Biochemist: The target is the pyrophosphatase PpaX from Gammaproteobacteria: MLVILDWDGTVCNSEARIVFCMQRAADRAGLPVLHPEAIGNIIGLGLPEAVSSLFPEASMEQRDSMRQFYADEWLAARSEPLPLFDGVLETLDRLQSDGHQLAVATGKSRRGLNREFEDHGLGALFVASRCADETASKPHPRMLRELLLETGIPVEEAVMVGDTVYDLQMAAALDMAAVGVSYGVHHPERLQACGPSAIIDHFPELLSWPPLVS

The starting minibinder is: QPDSQFVRDLAALLERYRAAVAAGDEEAVDDLEDRIDVLMQFEGPGDLEKLAGLSAEEKLQALIRKYRQQ

Structural biologist: All structures and binding effects here are computed rather than measured, and may be mistaken.

Biochemist: Up, down or flat: what does the binder edit E49H do to predicted binding?

Structural biologist: Down. In binder helix 3, E49 rests against target A136, whereas histidine only grazes target S137. Binder G53 also loses its backbone hydrogen bond to target D133, suggesting a looser hold on this loop. The starting design remains the parent sequence.

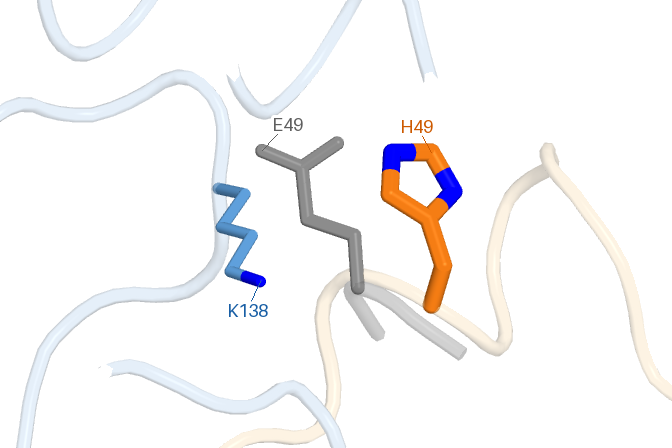
E49H is shown near target K138, with the old binder laid onto the new pose, the old side chain gray, the new one orange and target residues blue. These views use one predicted model apiece and draw its polar contacts as dashes; the text follows the consensus of the predictions, so the two can differ.

Biochemist: Do F6M and F42L together reduce predicted binding?

Structural biologist: No, they increase it, and this variant becomes the parent sequence. In helix 1, F6 lies against target P48 and R67, while methionine meets D64 and R67. In helix 2, leucine keeps F42's contacts with target L47 and Y70 and adds R67, but gives up M22, I42 and backbone hydrogen bonds to L45 and G46. The binder shifts, bringing its L39 against target R67 while its D9 loses a hydrogen bond to target Q68. The new seating may suit the surface better, but neither edit can be credited alone.

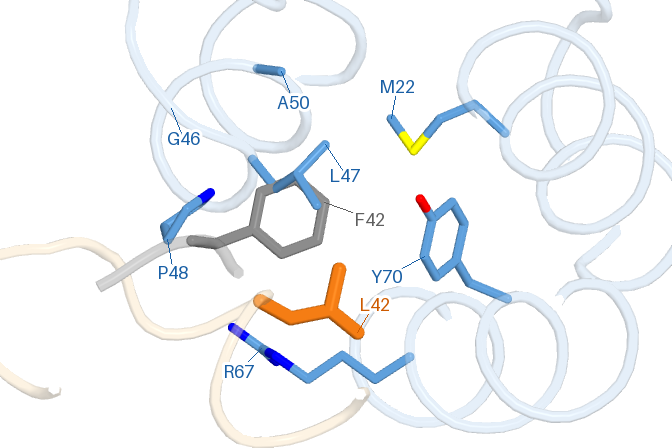
F42L is shown with target M22, L47, R67 and Y70.

Biochemist: Do D30A and V38L lower the expected affinity?

Structural biologist: Yes, sharply, so both are dropped. In the parent's helix 2, D30 makes a salt bridge and a backbone hydrogen bond with target R111, and V38 nestles among target Y70, A71, W74 and L75. The variant has no reliable placement. Alanine removes a charge and leucine may crowd a snug site, so either could be responsible.

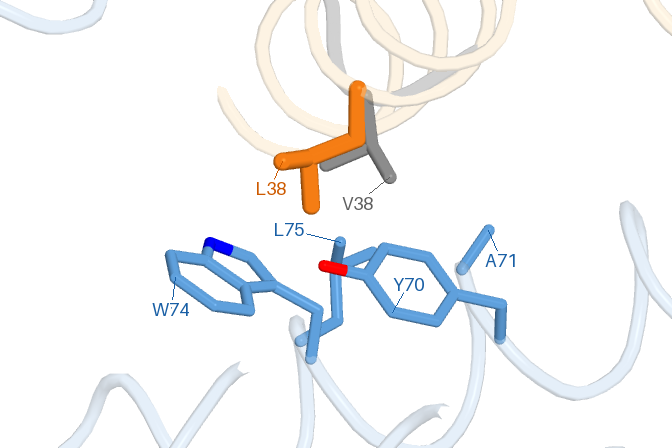
V38L is laid onto the parent's pose beside target Y70, A71, W74 and L75.

Biochemist: Is modelled binding preserved, improved or reduced after R35A and E43L?

Structural biologist: Greatly reduced, and the parent stays. R35 in helix 2 pairs with target D72 and leans on L75, while E43 in the following loop pairs with target R67. Neither replacement can form a salt bridge, which may explain why no convincing complex emerges.

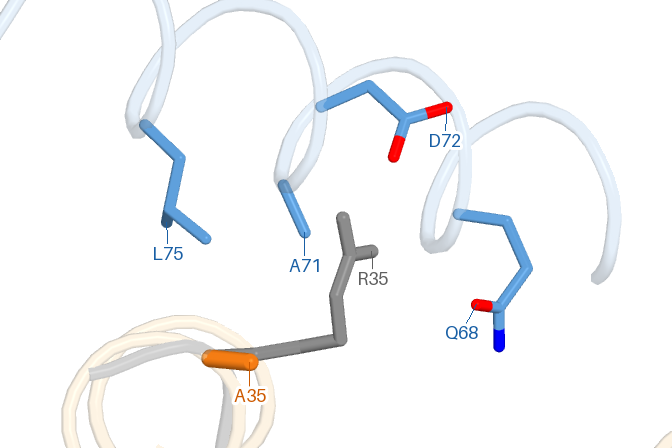
R35A is laid onto the parent's pose near target Q68, A71, D72 and L75.

Biochemist: Do the predictions favour or disfavour D9N with D34N?

Structural biologist: They strongly disfavour the pair, which is discarded. D9 in helix 1 sits near target D64, so neutralising it might ease repulsion. But D34 in helix 2 forms salt bridges with target R78, R111 and R115, and asparagine keeps its shape without its charge. That seems the likelier reason the binder finds no dependable position, though the edits are not separated.

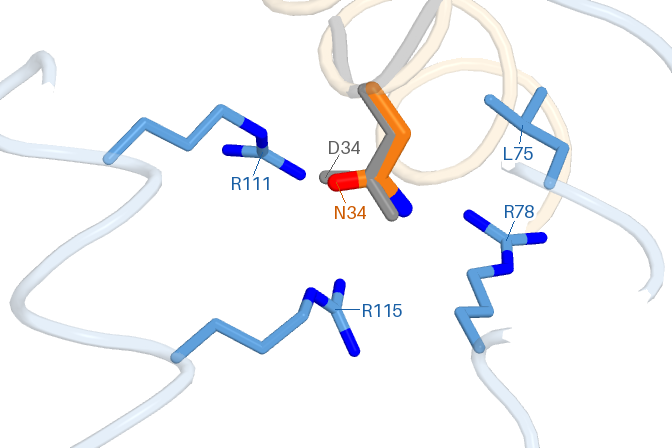
D34N is laid onto the parent's pose among target L75, R78, R111 and R115.

Biochemist: Does computed binding go up, go down or stay flat with D31E and A52Y?

Structural biologist: Down, so neither is kept. D31 in helix 2 forms a salt bridge with target R78, but the longer glutamate only brushes R78 and L75, suggesting that reach matters as well as charge. In the loop after helix 3, tyrosine adds target D133 to A52's contact with E134, while binder L48 parts from target A132.

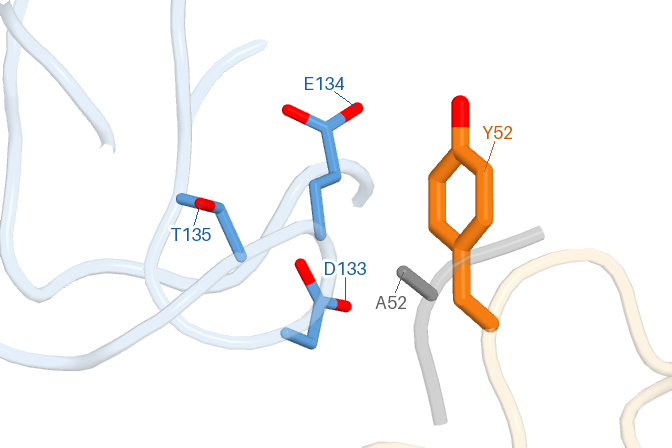
A52Y is shown beside target D133, E134 and T135.

Biochemist: Does D37F reduce predicted binding?

Structural biologist: Yes, severely, and it is dropped. D37 in helix 2 hydrogen-bonds to target S109 and lies against R111. With phenylalanine, the binder cannot be placed reliably. A bulky ring unable to make that hydrogen bond probably suits this polar spot poorly.

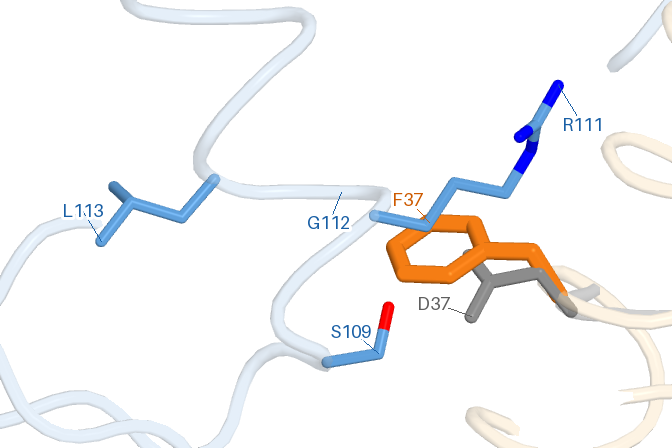
D37F is laid onto the parent's pose near target S109, R111, G112 and L113.

Biochemist: Do E49R and Y67Q lower the expected affinity?

Structural biologist: Yes, and the parent stands. Arginine loses E49's contact with target A136, as histidine does, and merely skims G107 and A132. In helix 4, Y67 hydrogen-bonds to target R67, which the shorter glutamine hardly reaches. Binder L42 also loses contact with that arginine. Either edit could contribute.

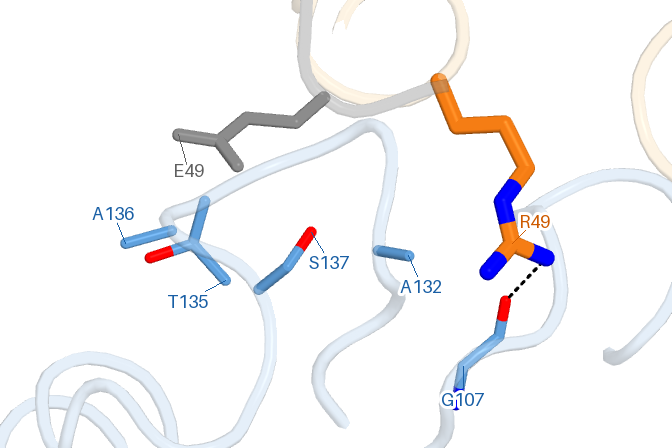
E49R is shown with target G107, A132, A136 and S137.

Biochemist: With Q41N and G44F, is modelled binding preserved, improved or reduced?

Structural biologist: Much reduced, with no trustworthy pose, so both are discarded. Q41 in helix 2 only grazes target S109, and loop residue G44 has no consistent partner, so the old contacts explain little. A large ring in place of flexible glycine might strain the loop.

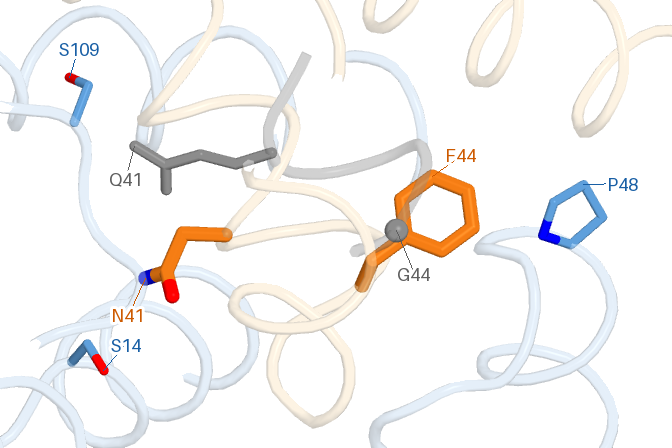
Q41N and G44F are shown with target S14, P48 and S109.

Biochemist: Is E43K predicted to favour or disfavour binding?

Structural biologist: It strongly disfavours binding and is dropped. Lysine puts a positive charge where the binder's loop forms a salt bridge with target R67, and no credible complex results. Together with the variant containing E43L, this suggests that the negative charge matters.

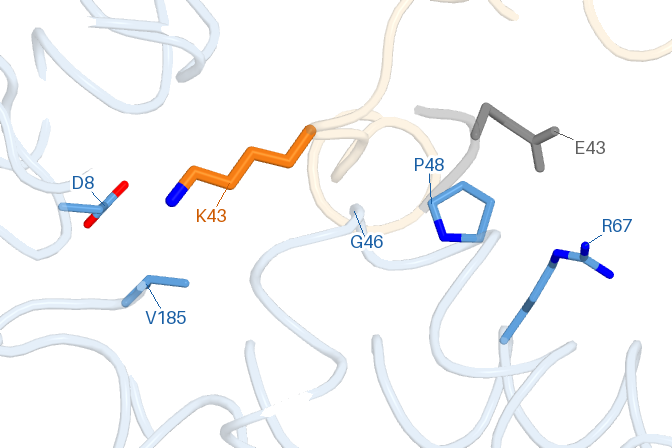
E43K is laid onto the parent's pose with target G46, P48 and R67.

Biochemist: Up, down or flat for P45D in the predictions?

Structural biologist: Down, so proline stays. P45 in helix 3 makes a backbone hydrogen bond to target S137, which aspartate scarcely touches. Proline's rigid ring may hold the backbone in position for that bond.

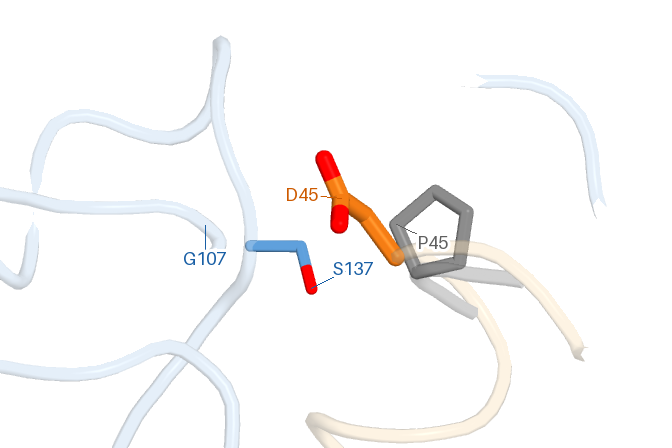
P45D is shown beside target G107 and S137.

Biochemist: Does G44N reduce computed binding?

Structural biologist: No, it increases it, giving a new parent sequence. Where glycine has no steady partner, asparagine just brushes target P48. Binder M6 gains target Q68, binder L39 moves from target R67 to A71, and binder L48 leaves target A132. These exchanges do not clearly explain the gain. Asparagine tolerates many of glycine's backbone angles, so it may steady the loop without the bulk of phenylalanine.

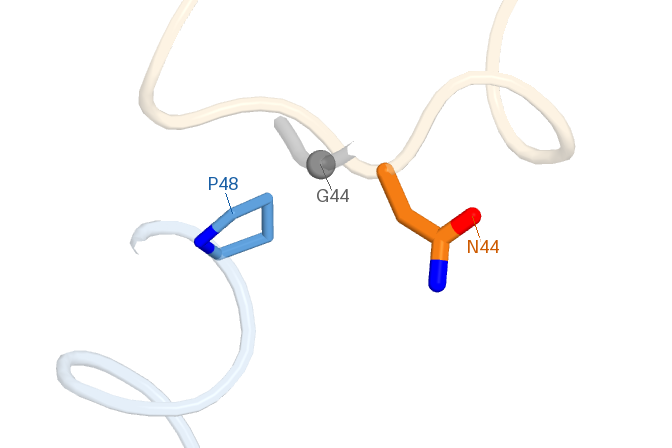
G44N is shown beside target P48.

Biochemist: Does D34Y lower the expected affinity?

Structural biologist: Yes, drastically, and the parent is retained. Tyrosine cannot reproduce D34's salt bridges to target R78, R111 and R115, and the variant has no reliable pose. Both replacements tried here remove the charge, suggesting that the arginine cluster needs a carboxylate, although tyrosine's bulk may add to the cost.

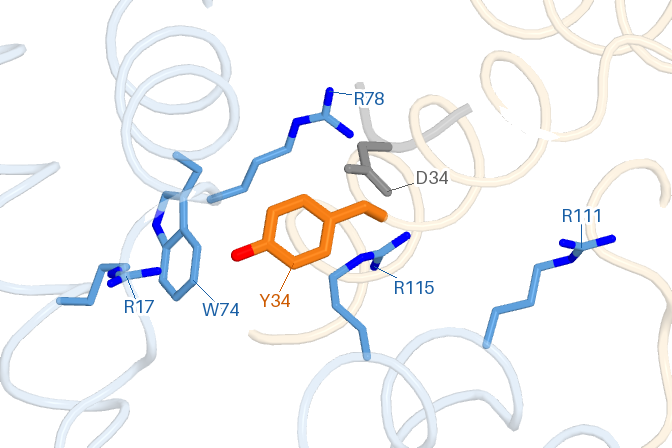
D34Y is shown with target W74, R78, R111 and R115.

Biochemist: Is modelled binding preserved, improved or reduced by L42W, G46E and Y67Q?

Structural biologist: Improved, and all three enter the parent sequence. Tryptophan keeps L42's contacts with target L47, R67 and Y70 and extends to V51 and M66, plausibly filling this largely hydrophobic patch better. Position 46 in helix 3 has no steady partner before or after. Glutamine gives up Y67's packing against target D64 and hydrogen bond to R67, touching both only lightly. Meanwhile, binder L39 and L63 settle against target R67, with L39 adding a backbone hydrogen bond. Tryptophan is the tempting explanation, but it is not tested alone.

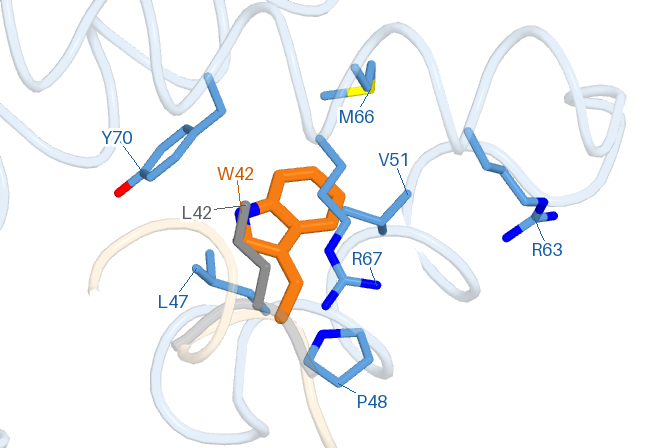
L42W is shown among target L47, V51, M66, R67 and Y70.

Biochemist: Do the predictions favour or disfavour Q41H?

Structural biologist: They disfavour it, so glutamine stays. Q41 now lightly touches target L47, P48 and Y70, while histidine grazes only L47. Binder V38 also loses target L75, so the stiffer ring may nudge helix 2 out of place.

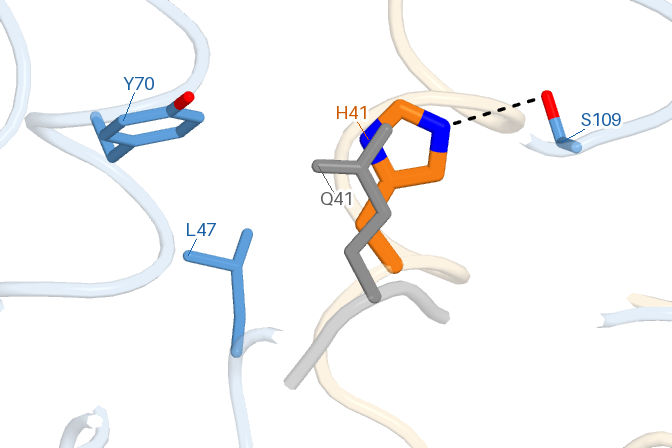
Q41H is shown with target L47, Y70 and S109.

Biochemist: Up, down or flat: where do R35I and L63Q take predicted binding?

Structural biologist: Far down, with no dependable pose, and both are dropped. Isoleucine, like alanine, cannot replace R35's salt bridge to target D72. In helix 4, polar glutamine replaces a leucine that rests against target R67 and may also support the binder's fold. Their separate effects are unknown.

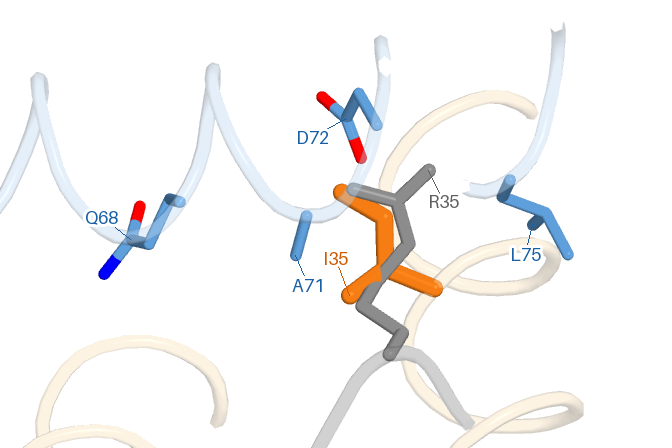
R35I is laid onto the parent's pose near target Q68, A71, D72 and L75.

Biochemist: Which design comes out best overall?

Structural biologist: The one carrying F6M, F42W, G44N, G46E and Y67Q, which has a confidently modelled interface and is predicted to bind far better than the start: QPDSQMVRDLAALLERYRAAVAAGDEEAVDDLEDRIDVLMQWENPEDLEKLAGLSAEEKLQALIRKQRQQ

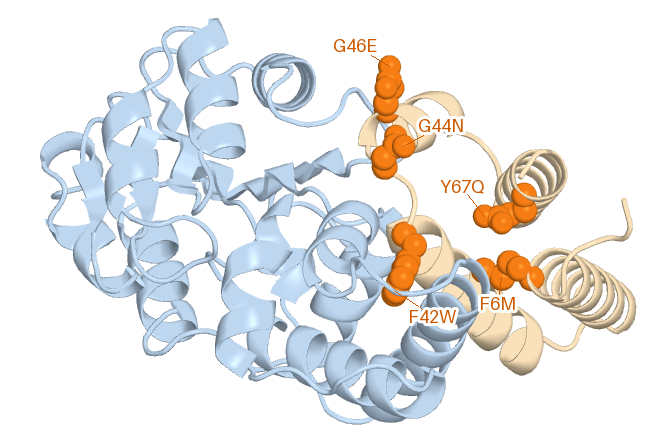
The final complex shows the target in pale blue, the binder in pale orange and side chains that differ from the start as orange spheres.

Biochemist: What does this target want from a binder?

Structural biologist: The predictions favour a helix 2 that combines matched charges with hydrophobic packing. Binder D30, D31, E33 and D34 face the target's R78, R111 and R115 cluster, and D37 hydrogen-bonds to target S109. Binder R35 pairs with target D72, and binder E43 with target R67. Single edits give the clearest support for keeping D34, D37 and E43.

For packing, the best design has a compact V38 against target Y70, A71, W74 and L75, and a large W42 against target L47, V51, M66 and Y70. Binder M6, L39 and L63 surround target R67, while binder G53 and K59 hold target D133. The predictions also prefer asparagine over glycine at binder position 44, and favour keeping Q41, P45 and E49. They argue against neutralising or reversing the paired charges, and against putting aromatic rings in place of the aspartates at binder positions 34 and 37.